# Side-chain swaps in a nanobody against a Mucorales C2 domain-containing protein

The target is a C2 domain-containing protein from Mucorales: MFHSAPAGTLNVTLVEGKNLHGEDLVGKNDPYVELWLNKDYKQRSETVQDNNNPVWNKTFTFQINQGSSEHKLYFKVCDKDKVGEDKIGDGHLNISEVFKNQELDTWGDLPAKMGLSSHGKLHFIISFTPSM

The starting binder is a 118-residue nanobody: QVQLVESGGGLVQPGGSLRLSCVDSRSLSDVVLMNWYRQAPGKERELVAALFNFGKTIYADSVKGRFTISRDNAKNTVYLQMRDLKPEDTAVYYCNLEYVGGTGDDPWGQGTQVTVSS

This is the structural model for those sequences.
């Protein structure tokens, strides 16, 4: 029913964001993305200044231990231009199929409160390189 | 020390073609993502094309159908074949390779200038 991940390297390419906006829906953001499988080991992107459709095209790698149950990629988009924490949105993707098919090309949504609209979406291309 | 060298740029007339090359001292066998970027005067550096090690490609809308990214693993070389060049393609073109386990902090190379005469 639950299958353990094989050991290897998970390659997460954060390609771009689309229509990123915070609660006020006004102005351009300086977005960056934090992403993690485990909240104790977050990685983050560069900030793209003054752009609600940023292109990062950056690959982040995560080591996967044999038998890992970490089957979700979590992500949070923040606006750098404000003092303190200014979250644009967050979300997650189920990535379990990448351990079988070795690749996944998908968009991750940033749902708004009440689930009625969106704070945008992130394009991920994910691959898995098994270790021996 | 990482050393990445772009070449193949030059002056070309509109409608012309060029083939850019990118050679790194490291093997392409450990590369996850092969990228071409460009930077025109007064503009931010922008992604032009990307090739994943499993064959997926991404192209900027402005170059779709005109540019083709490819590689030759035997020569450790990544290519950008540019056709139907336009004045707006004038820029310095940079190659960028992302390796398994890499941080992506590699410095940019010198790039190769492409100039399309109007």
């Amino acid at each position: 029913m639950f299958h353990s991940a094989p050991a290897g390297t998970l390659n997460v390419t954060l390609v771009e964001g689309k229509n990123l906006h915070g609660e006020d829906l006004v102005g351009k953001n300086d977005p960056y993305v934090e992403l993690w499988l485990n909240k104790d080991y977050k990685q983050r992107s560069e900030t793209v200044q003054d752009n609600n459709n940023p292109v990062w095209n950056k690959t982040f790698t995560f080591q996967i231990n044999q038998g890992s149950s970490e089957h979700k990629l979590y992500f949070k988009v923040c606006d750098k231009d404000k003092v303190g924490e200014d979250k644009i949105g967050d979300g997650h993707l189920n990535i379990s199929e990448v351990f079988k098919n070795q690749e996944l090309d998908t968009w991750g949504d940033l749902p708004a409160k009440m689930g009625l609209s969106s704070h945008g979406k992130l394009h991920f291309i994910i691959s898995f390189t098994p270790s021996m | 020390q990482v050393q990445l060298v772009e070449s193949g740029g030059g002056l070309v007339q509109p409608g012309g073609s060029l083939r850019l090359s990118c050679v790194d001292s490291r093997s392409l066998s450990d590369v996850v993502l092969m990228n071409w970027y460009r930077q025109a005067p007064g503009k931010e550096r922008e992604l032009v094309a990307a090739l994943f090690n499993f064959g997926k490609t991404i192209y900027a809308d402005s170059v779709k159908g005109r540019f083709t990214i490819s590689r030759d693993n035997a020569k450790n070389t990544v290519y950008l074949q540019m056709r139907d060049l336009k004045p707006e393609d004038t820029a310095v073109y940079y190659c960028n390779l992302e390796y398994v386990g890499g941080t992506g902090d590699d410095p940019w190379g010198q790039g190769t200038q492409v100039t399309v005469s109007s």

Numbering runs sequentially along each chain, not by an antibody scheme. All structures and outcomes here come from computed predictions, not from measurements of binding.

The nanobody sits mainly on the target's strands. In CDR2, F52, F54, K56 and I58 gather around target I125, and K56 forms a salt bridge with target D105. CDR1 N35 and framework Y37 hydrogen-bond to target N57, while CDR3 lies along target T9, K58 and T59.

Each mutant is compared with the reference, the best design so far. Residues are the binder's unless marked as the target's.

## V32T

Problem: What happens to predicted binding if we go with V32T in CDR1?

Solution: It gets weaker. Valine packs against target N11, whereas threonine finds no steady partner, and E98 loses its hydrogen bond to the backbone of target T59. Trading a methyl for a hydroxyl probably spoils a useful nonpolar contact.

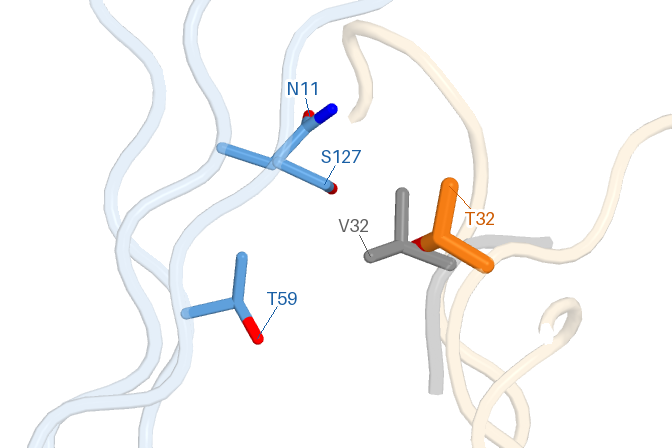
V32T beside target N11, T59 and S127, with the old side chain gray, the new one orange and target residues blue. Here and below, any dashes link polar atoms that lie close in one sampled model; the description keeps to bonds found in a majority of the models.

## G104T

Problem: Does the CDR3 mutant G104T show enhanced predicted affinity over the reference?

Solution: No, it is comparable. Glycine only grazes target K58 and threonine makes no lasting contact, so little changes. The reference stays.

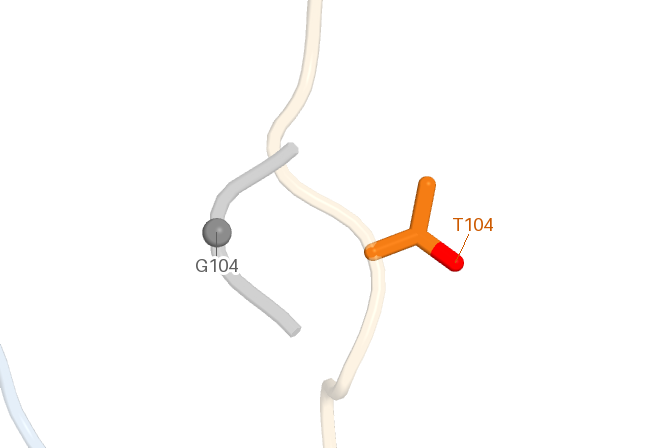
G104T, with the old binder laid onto the new pose and no target residue close enough to draw.

## T103S

Problem: How does T103S in CDR3 affect modelled recognition of the target?

Solution: Recognition improves, and this mutant becomes the reference. The contacts do not explain why. Threonine's backbone hydrogen bond to target K58 fades to a slight touch, while L47 and I58 stop packing on target V55 and I125, respectively.

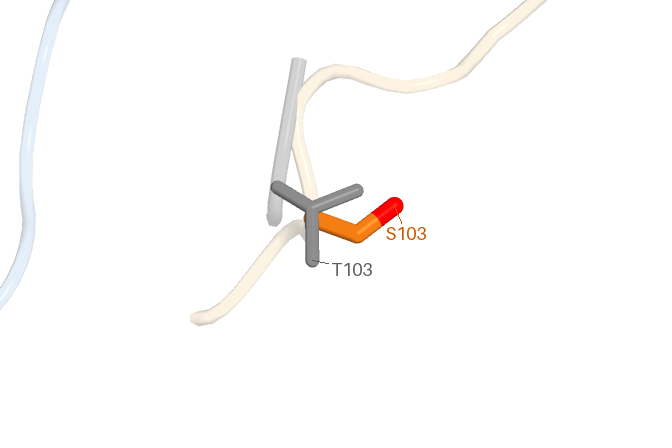
T103S, with no target residue close enough to draw.

## A50L

Problem: What does A50L in CDR2 do to predicted binding?

Solution: It gets much weaker. Alanine just brushes target N57, and with leucine the complex cannot be placed reliably. There may be too little room for a larger side chain.

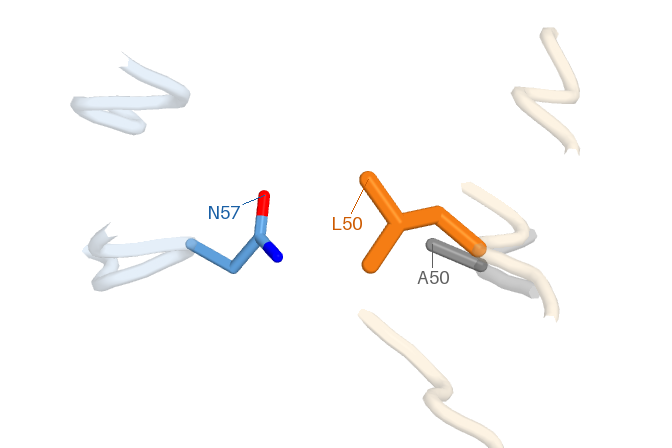
A50L beside target N57.

## G104K

Problem: Is G104K expected to bind more tightly than the reference?

Solution: No, less tightly. Lysine skims target Q43 as well as the target K58 that glycine grazed, but grips neither. Repulsion between the two lysines is a possible cause.

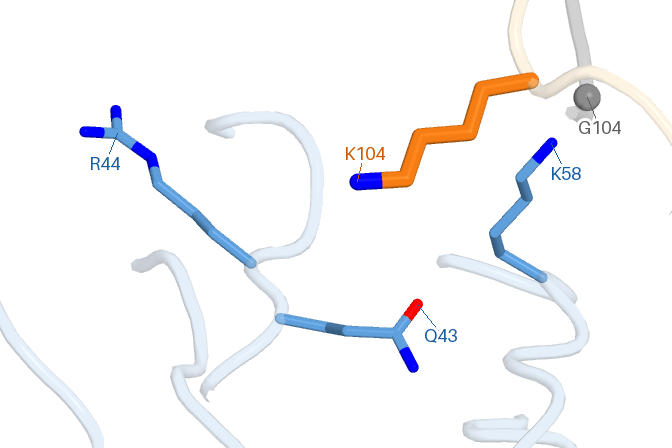
G104K near target Q43, R44 and K58.

## N35Q

Problem: What is the predicted effect of N35Q in CDR1 on recognition?

Solution: Recognition suffers. The longer amide now hydrogen-bonds to the backbone of target N57, and Y37 loses its own bond to that residue. K56 gains packing on target D105, but asparagine's shorter reach seems to suit this site better.

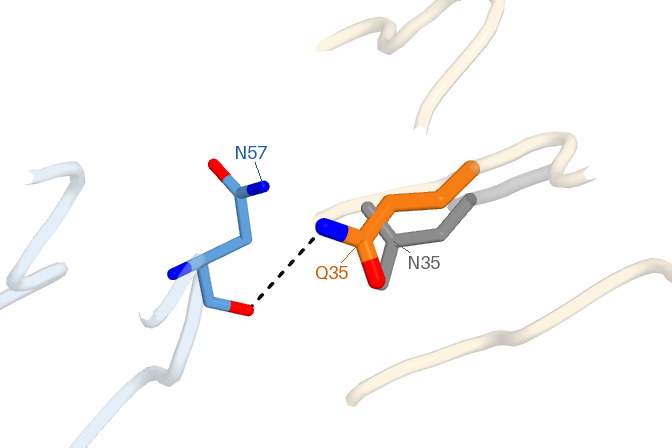
N35Q beside target N57.

## L33N

Problem: What happens to modelled binding with L33N in CDR1?

Solution: It improves, so N33 joins S103 in the reference. Both side chains lightly touch target T13, N57 and T59, but L47 and I58 recover their packing on target V55 and I125. A small amide may sit more comfortably than leucine among these polar neighbours.

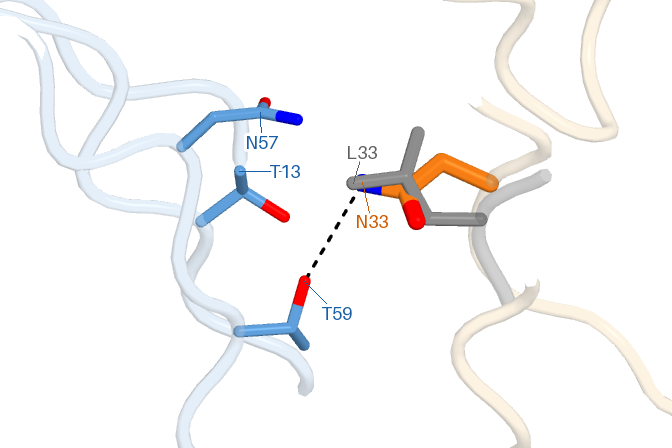
L33N near target T13, N57 and T59.

## V32T again

Problem: Does V32T enhance predicted affinity in the present reference?

Solution: No, it is greatly diminished. Valine now packs on target N11 and T59, while threonine merely grazes target N11 and S127. E98 and V100 also lose their packing on target T59 and T9, respectively, suggesting that valine helps seat CDR3.

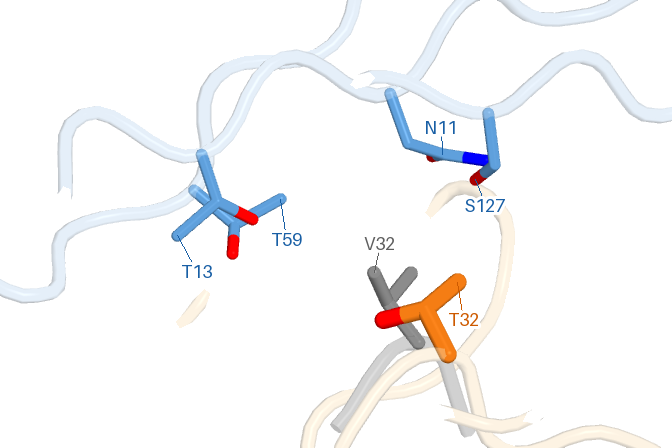
V32T among target N11, T13, T59 and S127.

## A50Y and I58R

Problem: How do the CDR2 swaps A50Y and I58R affect modelled recognition?

Solution: It suffers badly, and the binding mode becomes uncertain. Tyrosine may crowd target N57, while arginine puts a charge where isoleucine packed on the nonpolar target V15 and I125. Either could be responsible.

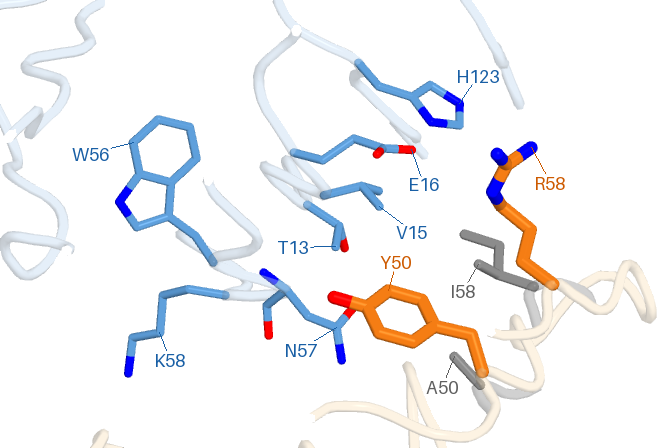
A50Y and I58R laid onto the earlier design's pose, near target residues including V15, N57 and H123.

## F52L and E98G

Problem: What happens to predicted binding if we combine F52L in CDR2 with E98G in CDR3?

Solution: It weakens sharply, with no dependable arrangement of the complex. Leucine replaces the ring that packed on target T13 and I125, and glycine removes a side chain that hydrogen-bonded to target T59. The two effects cannot be separated here.

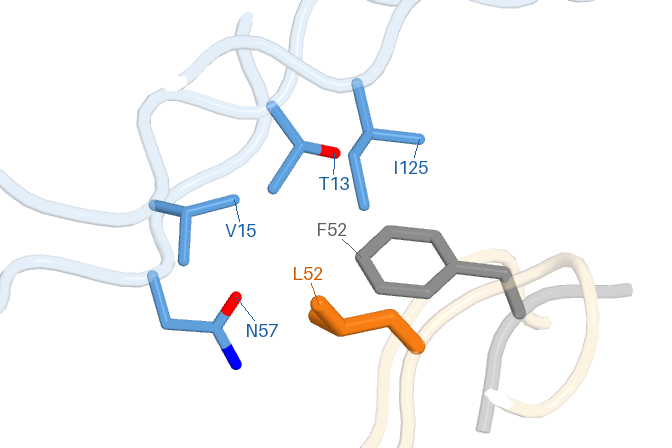
F52L near target T13, V15, N57 and I125.

## F52W

Problem: Does F52W show higher computed affinity than the reference?

Solution: No, far lower, and the nanobody's placement is unreliable. Tryptophan is still aromatic, but its double ring may not fit where phenylalanine rests on target T13 and I125.

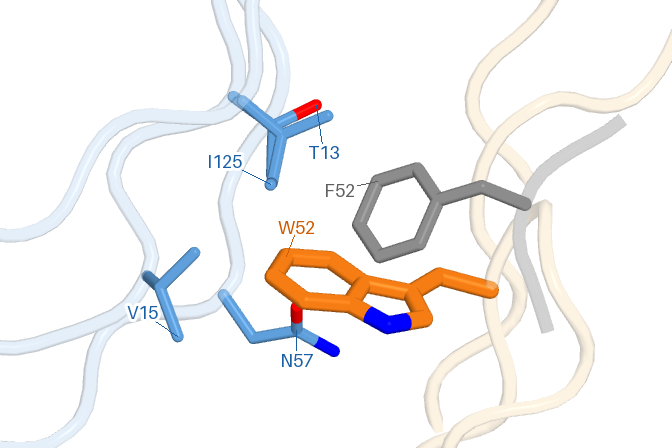
F52W near target T13, V15, N57 and I125.

## F54Y

Problem: What does F54Y in CDR2 mean for predicted recognition?

Solution: Recognition suffers severely, leaving no trustworthy pose. Phenylalanine packs on target E103, I125 and S127. Tyrosine adds only a hydroxyl, which suggests a close fit with no room or partner for it.

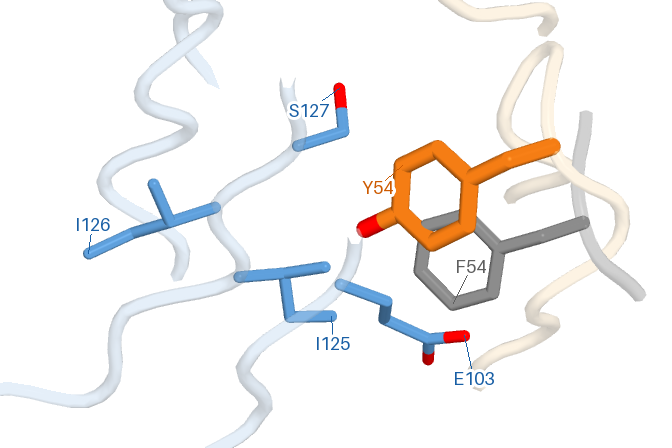
F54Y beside target E103, I125, I126 and S127.

## F52L and G104N

Problem: How does modelled binding respond to F52L with G104N?

Solution: It gets much weaker, and the docking is uncertain. The ring against target T13 and I125 is gone, and asparagine may disturb the backbone hydrogen bond that G104 makes to target K58 in this reference. F52L is a suspect, but is not tested alone.

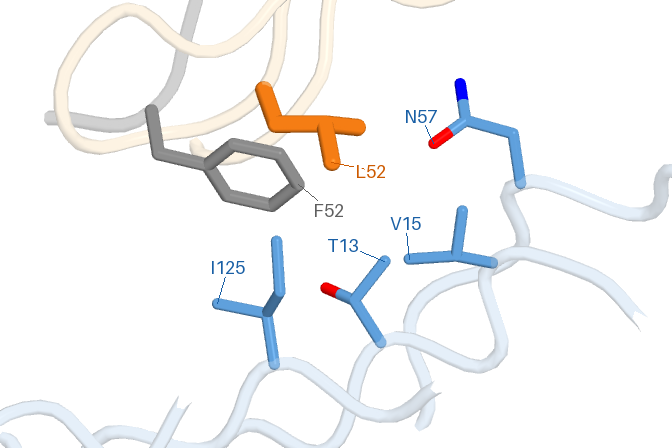
F52L beside target T13, V15, N57 and I125.

## V32S and G104D

Problem: Do V32S and G104D together enhance expected affinity?

Solution: No, it falls steeply, and no convincing complex emerges. Serine lacks the methyls that valine packs on target N11 and T59. Aspartate could attract target K58, but could also distort the backbone bond to it. Neither swap can be singled out.

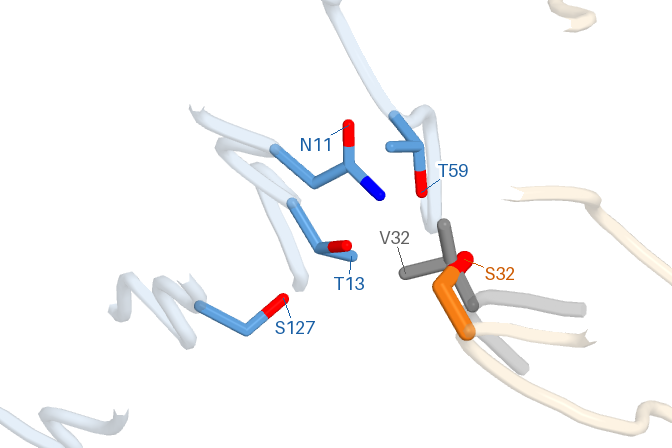
V32S among target N11, T13, T59 and S127.

## E98Q and V100T

Problem: How do the CDR3 swaps E98Q and V100T affect predicted recognition?

Solution: Recognition improves, and both enter the reference. Glutamine keeps glutamate's contacts with target T59 and adds a hydrogen bond to the backbone of target N57, plausibly because an amide can donate as well as accept. T100 trades valine's packing on target T9 and T129 for a hydrogen bond to target N11. N33 also bonds to target T13, and the G101 backbone to target T61. The credit belongs to the pair.

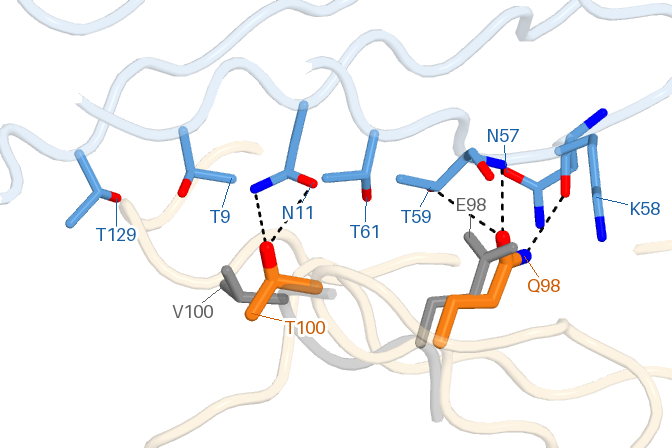
E98Q and V100T near target residues including N11, N57, T59 and T61.

## N35D and F54W

Problem: What happens to computed binding with N35D and F54W?

Solution: It gets far weaker, and the pose is in doubt. Aspartate puts a charge in place of the amide bonded to target N57, while tryptophan enlarges the ring on target E103, I125 and S127. Either change might disrupt the fit.

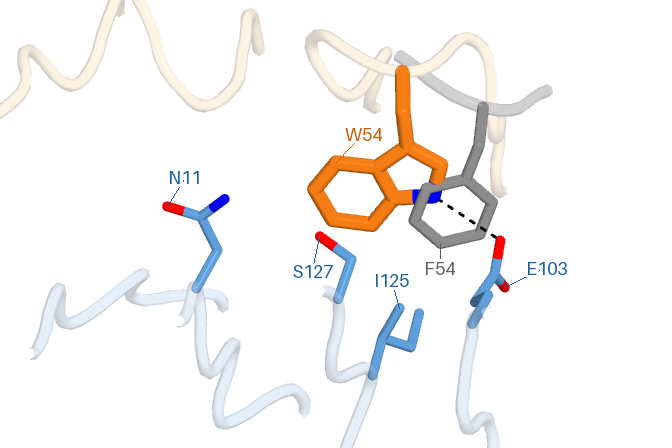
F54W near target N11, E103, I125 and S127.

## Q98Y

Problem: Does Q98Y show enhanced predicted affinity over the reference?

Solution: No, it is much diminished. Tyrosine still packs on target T59 but loses glutamine's hydrogen bonds to target N57 and T59. V32 leaves target T59, and G101 loses its bond to target T61. A new salt bridge from the binder's D105 to target K58 apparently cannot compensate.

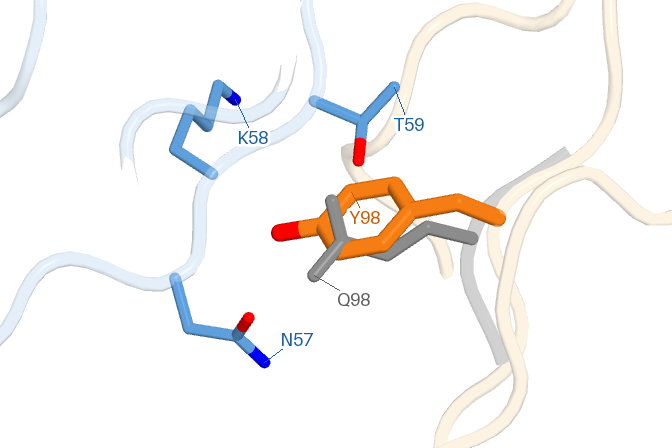
Q98Y beside target N57, K58 and T59.

## What this target wants

The best design carries L33N, E98Q, V100T and T103S: QVQLVESGGGLVQPGGSLRLSCVDSRSLSDVVNMNWYRQAPGKERELVAALFNFGKTIYADSVKGRFTISRDNAKNTVYLQMRDLKPEDTAVYYCNLQYTGGSGDDPWGQGTQVTVSS

Its interface is modelled with confidence, and its predicted binding is far better than the starting design's.

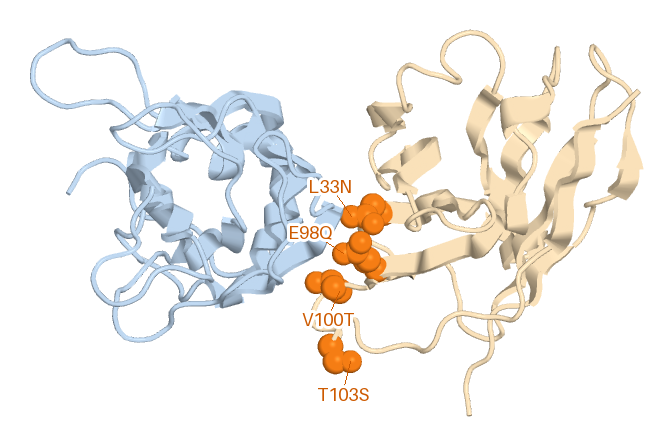
The final complex, with the target pale blue, the binder pale orange and side chains that differ from the start as orange spheres.

Around target I125, the predictions favor keeping phenylalanine at 52 and 54, alongside I58 and the K56 salt bridge to target D105. Valine at 32 supplies nonpolar packing on target N11 and T59.

Along the polar strands, they favor neutral hydrogen-bonding groups of matching length. N35 and Y37 hold target N57, N33 reaches target T13 and T59, Q98 bonds to target N57 and T59, and T100 meets target N11. The backbones of G101 and S103 bond to target T61 and K58, respectively.

The predictions argue against larger rings at 52 or 54, bulk at 50, threonine at 32, glutamine at 35, tyrosine at 98 and lysine at 104.